# Tuning a minibinder against an EFTu/EF1A domain protein

The target was a translation elongation factor EFTu/EF1A C-terminal domain-containing protein from Bacteroidota.

Target sequence: MNSDFLIVKAKFTLYPTDEGGRKTPIVSGYRPDHVFEYKENSDDLIMAYVGDVNFEGQESLSPGESVMATIRFLRHGDIERFMQIGRVWWIHEARNRIGEAEIITI

Starting minibinder, 91 residues: SNTPSANNYVVRLAAFVKEGDLWKLVELELEEENGEEVEVDVEVEQDGDDVTLILTFDDGSTITVHGVVMYDEESNEYVLEQASVIYEDAQ

Folding the sequences together gives this model.
Amino acid sequence: MNSDFLIVKAKFTLYPTDEGGRKTPIVSGYRPDHVFEYKENSDDLIMAYVGDVNFEGQESLSPGESVMATIRFLRHGDIERFMQIGRVWWIHEARNRIGEAEIITI
Amino acid sequence: SNTPSANNYVVRLAAFVKEGDLWKLVELELEEENGEEVEVDVEVEQDGDDVTLILTFDDGSTITVHGVVMYDEESNEYVLEQASVIYEDAQ
């Protein structure tokens, strides 16, 4: 079986709108930028991994809500270095941080 | 007075045709929150099916997308499956 993809189960959270999050809900299949670390020497640079988020048991997620999700990443670069149960990372739309996720199962 | 910047755009779709061993970009769609049209310079680098797109905006900022070209059965075209993206502000 080709393992080009890495699939993890995560708790996926959108920040409330009034705390800088999105103004509208997202739907399952949402494909944000996933930021696992911010580089110290590059204040004007954001590096992210791209992965689609598929919600368990619901089609949409509103600002301020959390859901269990399956997230699919292409295996690339150093992404596997971050894959530990309990790892928390940040969800971006370009430069805007709008949520966070935590690995539950790998 | 603001110049369009990499930080306002996401690569939504990049589609390719194969010419010999080379992937030739034939479709590029950017998604932007404000809907403004933008002109970008695009460079394509490849190593087999591993492809890097480098988009340079007029203000000098860049989006660099790394991924793998894969066949998408729903659209019946070869598309970039994005793996990572780097947004870099202008110098």

Nothing here was measured in an experiment; the structures and binding outcomes are all computed predictions.

## The strand that pairs with the target

The first step was A83→V, and predicted affinity decreased relative to the starting design, which served as the reference. Binder A83 made a backbone hydrogen bond with target V50 and rested against target L74 and H76. Valine kept those contacts, but binder V85 stopped packing against target A48, while binder Y87 picked up target D33. A branched side chain may have been too bulky here for the strand to sit as before.

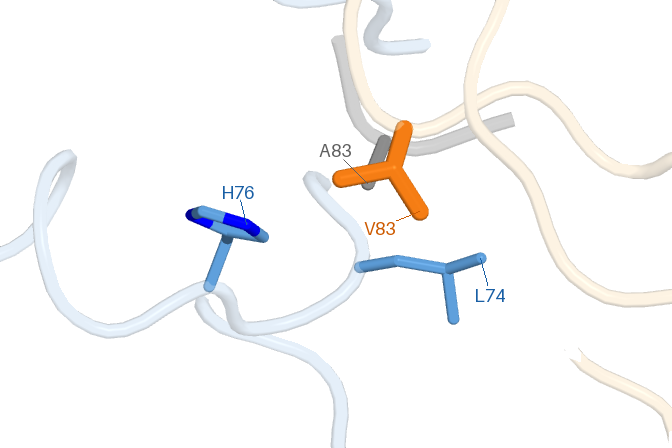
A83→V beside target L74 and H76, with the old side chain in gray, the new one in orange and target residues in blue. In every panel, a dashed line is a polar contact in that particular model; the text goes by what most predictions agree on, which may be fewer bonds.

With A83→V/V85→I in place, predicted binding fell sharply. Both positions kept their backbone hydrogen bonds, but the isoleucine leaned on target V50 instead of A48. Farther out, binder E81 lost target F5 and binder E88 lost target L45. The drop exceeded that for A83→V alone, suggesting that extra bulk at position 85 compounded the problem.

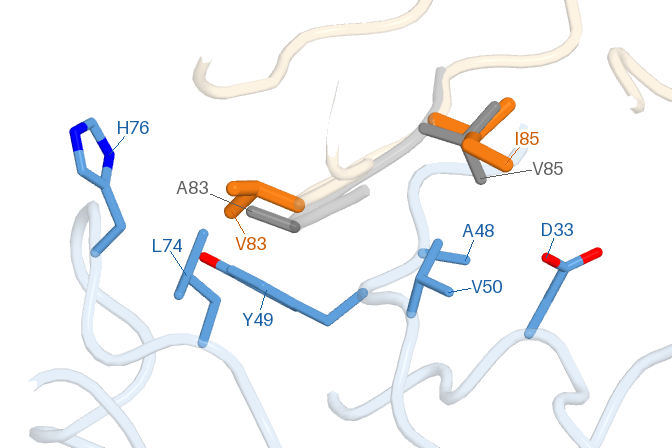
A83→V/V85→I with target D33, A48, Y49, V50, L74 and H76.

The next change was G67→M/Y87→H, and the computed outcome was essentially unchanged binding. Position 67 had no steady contact with the target as either glycine or methionine. Histidine, another flat ring, preserved the tyrosine's backbone hydrogen bond with target I46 and its contact with target A94. The pair was not kept.

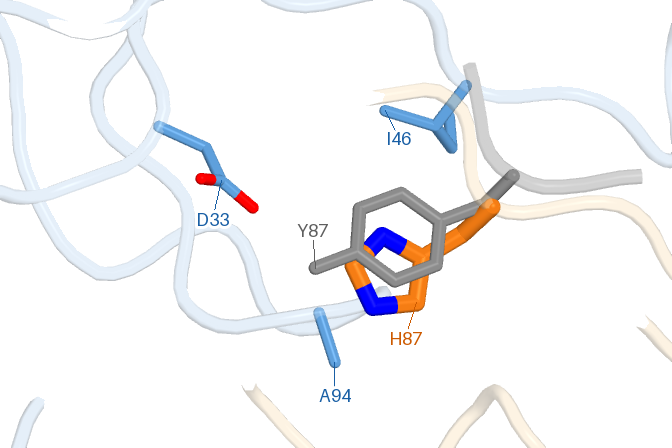
Y87→H near target D33, I46 and A94.

## Around target F5 and L74

The short version for M70→F: no change in predicted binding. The methionine had lain against target F5, whereas phenylalanine found no lasting partner. Two aromatic rings can pack well together, but only if the backbone places them suitably. Losing the methionine contact seemed to cost little, and the reference stayed as it was.

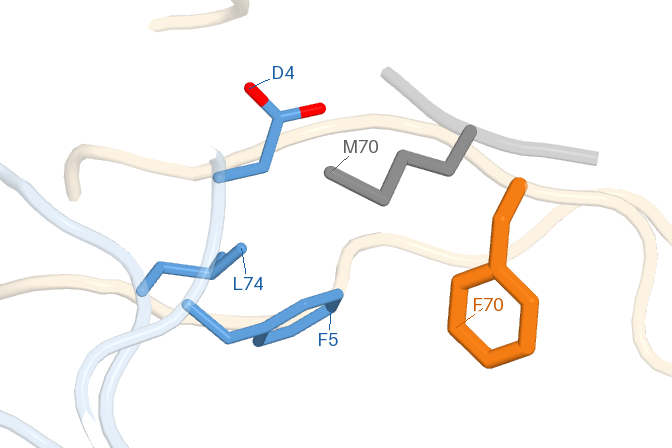
M70→F near target D4, F5 and L74.

Our model suggested that E81→D severely hindered recognition of the target. The glutamate had touched target F5 and L74 and formed salt bridges with target R31 and R72. Aspartate retained only the bridge to R31, and binder V68, M70 and Q82 lost their packing too. Since aspartate has the same charge but is one carbon shorter, reach appeared to matter here.

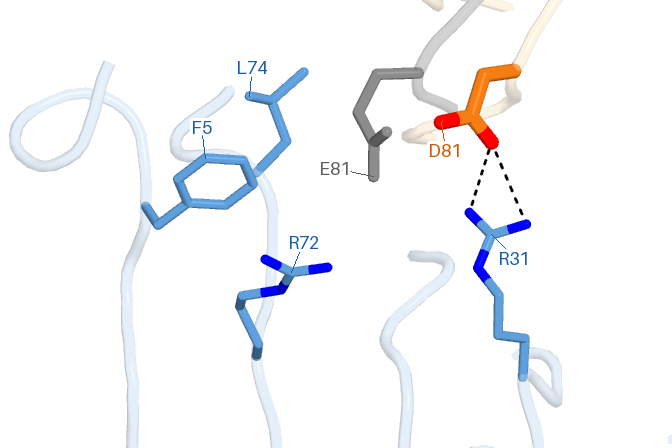
E81→D among target F5, R31, R72 and L74.

Following A83→F, predicted affinity dropped far below that of the reference. The backbone hydrogen bond survived, but the ring settled against target V50 instead of L74 and H76, and the binder shifted on the target. Binder V68 lost target L74, and binder E81 lost target F5 and R31. New contacts from binder N7 and Q82 did not compensate. The space that suited alanine probably could not hold a ring.

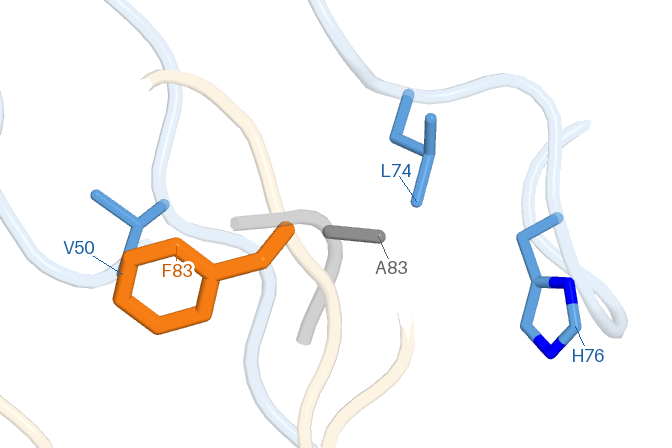
A83→F beside target V50, L74 and H76.

## The strand's ends and the loop beyond

With Q82→H/D89→E in place, modelled binding stayed level. The histidine kept the contact with target V50 and hydrogen-bonded to target R31, but binder E81 lost its salt bridge to that arginine. Glutamate at 89 behaved much like aspartate, pairing with target R95 while remaining near the negative charge of target D44. Gains and losses may have cancelled, and neither change was adopted.

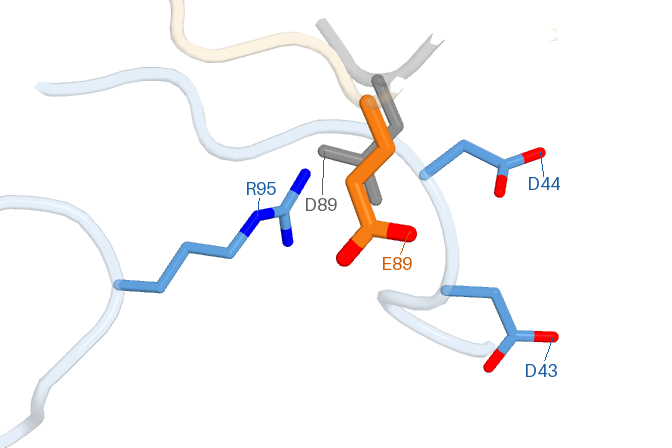
D89→E beside target D43, D44 and R95.

Y87→H was then made alone, and the predicted result was again no real change. As before, the contacts with target I46 and A94 persisted, while binder V85 stopped packing against target A48. A smaller ring seemed tolerable at position 87 but offered no advantage, so tyrosine stayed.

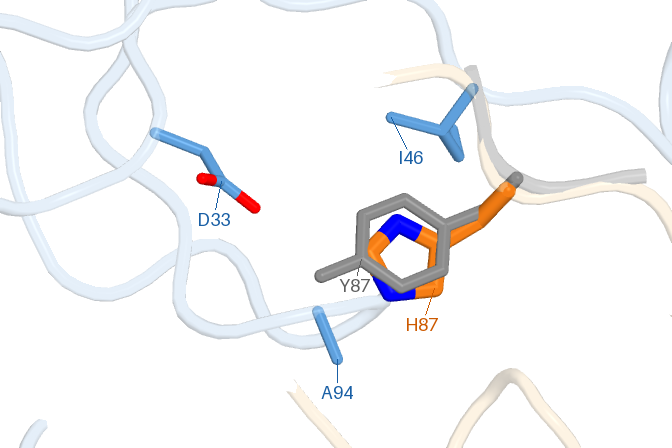
Y87→H with target D33, I46 and A94.

For D89→N, the prediction in brief was better binding. Aspartate had formed a salt bridge with target R95, but it also placed a negative charge beside target D44. Asparagine, similar in shape but neutral, gave up the bridge, kept the backbone hydrogen bond with D44 and added a hydrogen bond to the backbone of target D43. Relief from repulsion, together with the new bond, probably outweighed the lost attraction. This design became the reference.

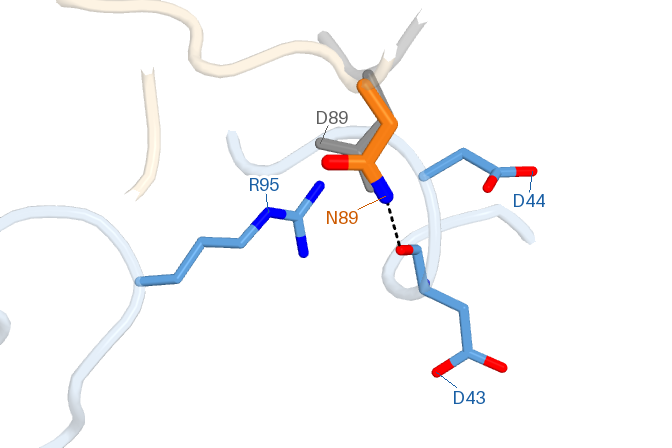
D89→N beside target D43, D44 and R95.

## Along target residues 45 to 52

The model indicated that S84→F/V85→W hindered recognition. Phenylalanine spread across target M47, Y49, H76 and G77, giving up a hydrogen bond that serine made to H76 in the new reference. Tryptophan reached target D33 and L45. Meanwhile binder H66, I86 and Y87 lost their packing against target H76, L45 and A94, respectively. The big rings may have gained contacts at their neighbours' expense, though neither could be blamed individually.

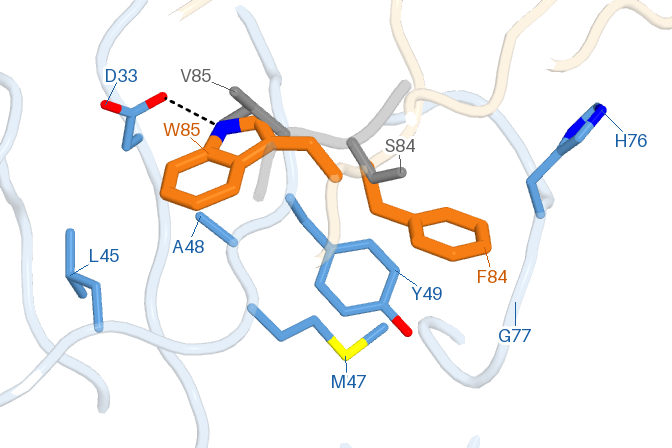
S84→F/V85→W with target D33, L45, M47, A48, Y49, H76 and G77.

Computed affinity decreased after A83→L/I86→M. Leucine added target Y49 to the alanine's contacts, but binder H66 and S84 both lost their hold on target H76. Methionine at 86 kept target L45 and let go of M47. The two effects could not be separated, although the result fitted the earlier signs of limited room at position 83.

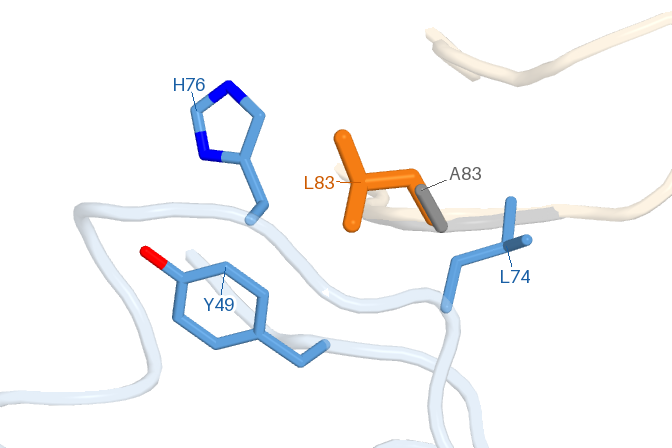
A83→L beside target Y49, L74 and H76.

With Q82→M in place, predicted binding rose. Both side chains lay against target V50, but methionine offers a nonpolar surface that plausibly suits valine better than glutamine's amide does. Contacts also appeared elsewhere: binder V10 met target E93, binder Y87 met target D33, and binder R12 formed a hydrogen bond involving the backbone with target R31. The change joined D89→N in the reference.

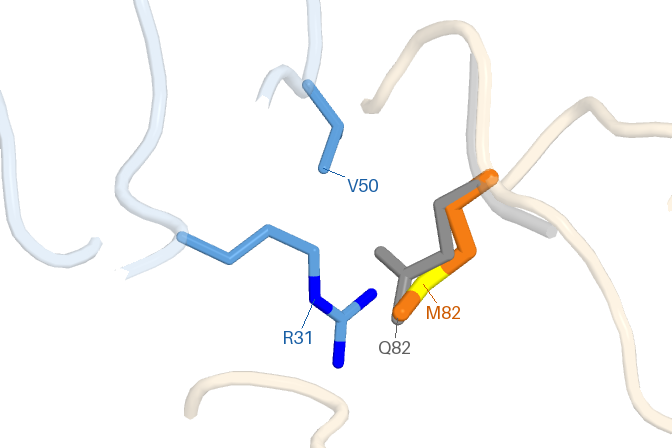
Q82→M near target R31 and V50.

The following step introduced E81→K, and the outcome was a decline in predicted binding. Lysine replaced the salt bridge to target R72 with two positive charges close together, and the packing against target F5 and L74 disappeared. Target D52 was nearby, but no salt bridge to it formed. Together with E81→D, this suggested that the position needed both glutamate's charge and its length.

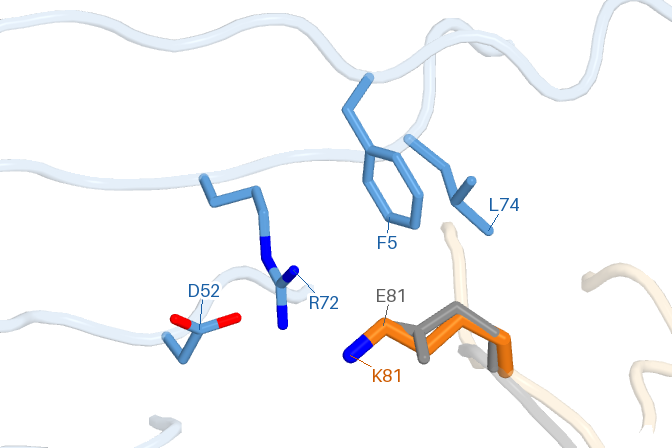
E81→K among target F5, D52, R72 and L74.

The short version for E32→N/S84→M: binding was expected to improve. Position 32, in a binder loop, had no steady target contact before or after. At 84, methionine traded serine's hydrogen bond to target H76 for packing across target M47, Y49 and H76. Binder N7 gained a backbone hydrogen bond with target R95 and binder Y87 settled against target I46, though binder V85 lost its packing with target A48. A flexible nonpolar chain at 84 was the likelier explanation, but neither change was tested alone. Both were carried into the reference.

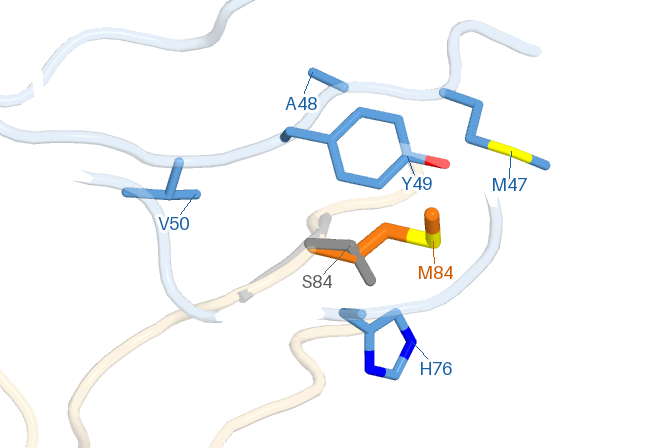
S84→M with target M47, A48, Y49, V50 and H76.

## The rim of the interface and beyond

Our model suggested that L22→E did not affect recognition. This position on the binder's second strand made no steady contact with the target in either form, which probably explained why trading a nonpolar side chain for a charged one mattered so little. Leucine was retained.

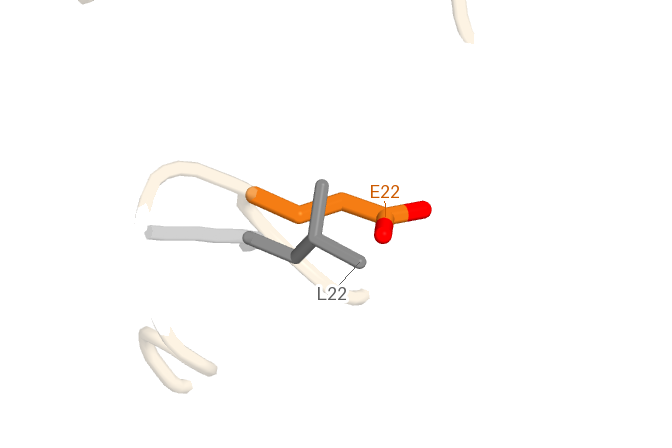
L22→E, with no target residue close enough to be drawn.

Predicted affinity was maintained following N89→K. Lysine kept the hydrogen bonds to the backbones of target D43 and D44 and added packing against target D43 and R95, but brought its positive charge close to that arginine. Its tie with asparagine supported the idea that the earlier gain came from shedding the acid and bonding to D43. Asparagine stayed in the reference.

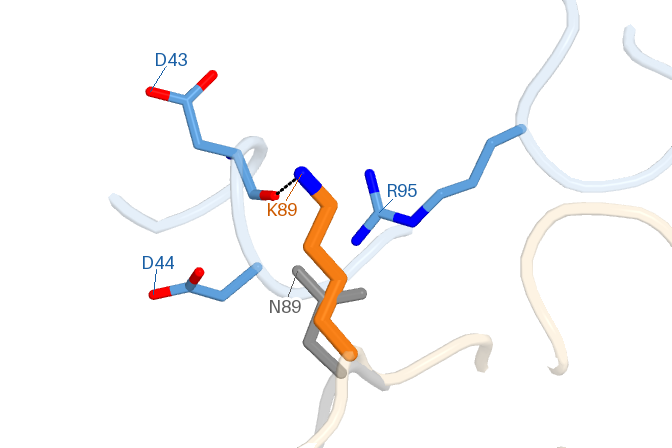
N89→K beside target D43, D44 and R95.

With V68→T in place, computed binding held steady. Valine had rested against target L74, while threonine, similar in shape but more polar, only grazed it. That contact apparently could loosen at little cost, and the change was not kept.

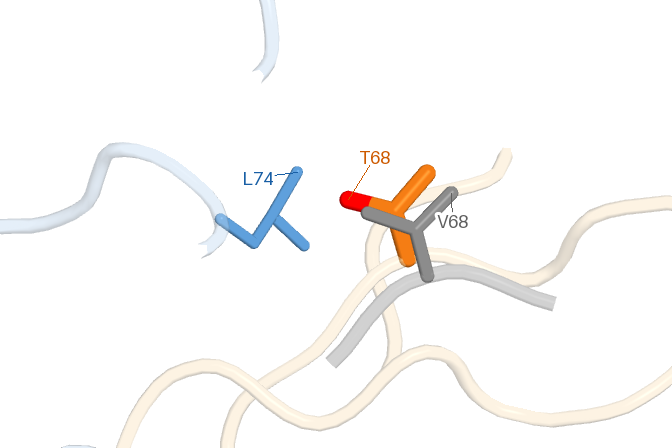
V68→T next to target L74.

Another change, A6→S, left predicted binding about where it was. Both residues only brushed target A94 from a binder loop. A hydrogen bond appeared between binder N89 and target R95, but it brought no clear benefit, and alanine remained.

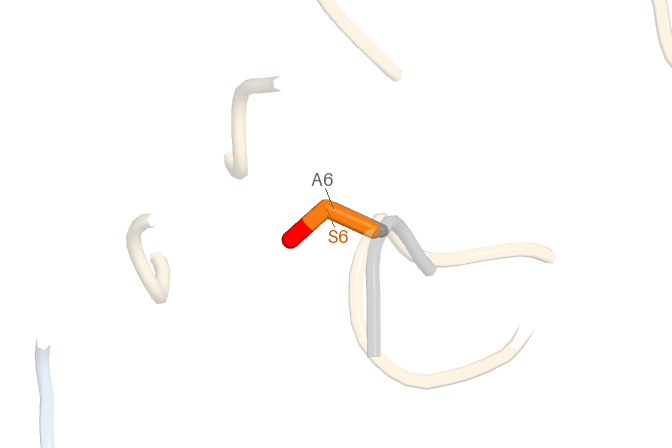
A6→S, with no target residue near enough to be shown.

For Y9→F, the forecast in short was no change in binding. Either ring made only glancing contact with target A94, so the tyrosine's hydroxyl seemed to contribute little to the interface. The reference was left as it stood.

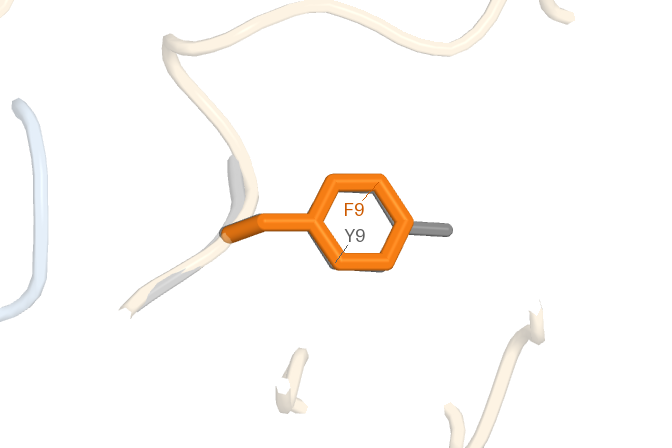
Y9→F, with no target residue within drawing range.

## The whole interface

The best design carried E32→N/Q82→M/S84→M/D89→N. It was predicted to bind far better than the starting design, and its interface was modelled with confidence.

Final sequence: SNTPSANNYVVRLAAFVKEGDLWKLVELELENENGEEVEVDVEVEQDGDDVTLILTFDDGSTITVHGVVMYDEESNEYVLEMAMVIYENAQ

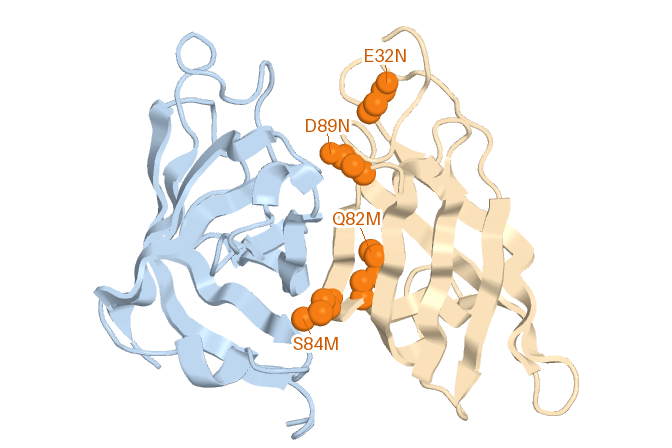
The final complex, with the target in pale blue, the binder in pale orange and the side chains that differ from the start as orange spheres.

The predictions favored a binder that laid its sixth strand alongside the target, with backbone hydrogen bonds from binder positions 83, 85 and 87 to target V50, A48 and I46. The next loop extended this pairing from binder position 89 to target D44, and binder N7 added a backbone link to target R95.

Along that strand, they favored glutamate at 81, long enough to touch target F5 and L74 while pairing with target R72, and a small alanine at 83. Methionine suited position 82, against target V50, and probably position 84, across target M47, Y49 and H76. The best design kept valine at 85 and isoleucine at 86, whose replacements were tried only in pairs. Position 87 accepted tyrosine or histidine, and position 89 did best with a nonacidic hydrogen bond donor, either asparagine or lysine.

The changes to avoid, by these predictions, were enlarging binder residue 83, shortening 81 or reversing its charge, placing large rings at 84 and 85 together, and putting an acid at 89 beside target D44.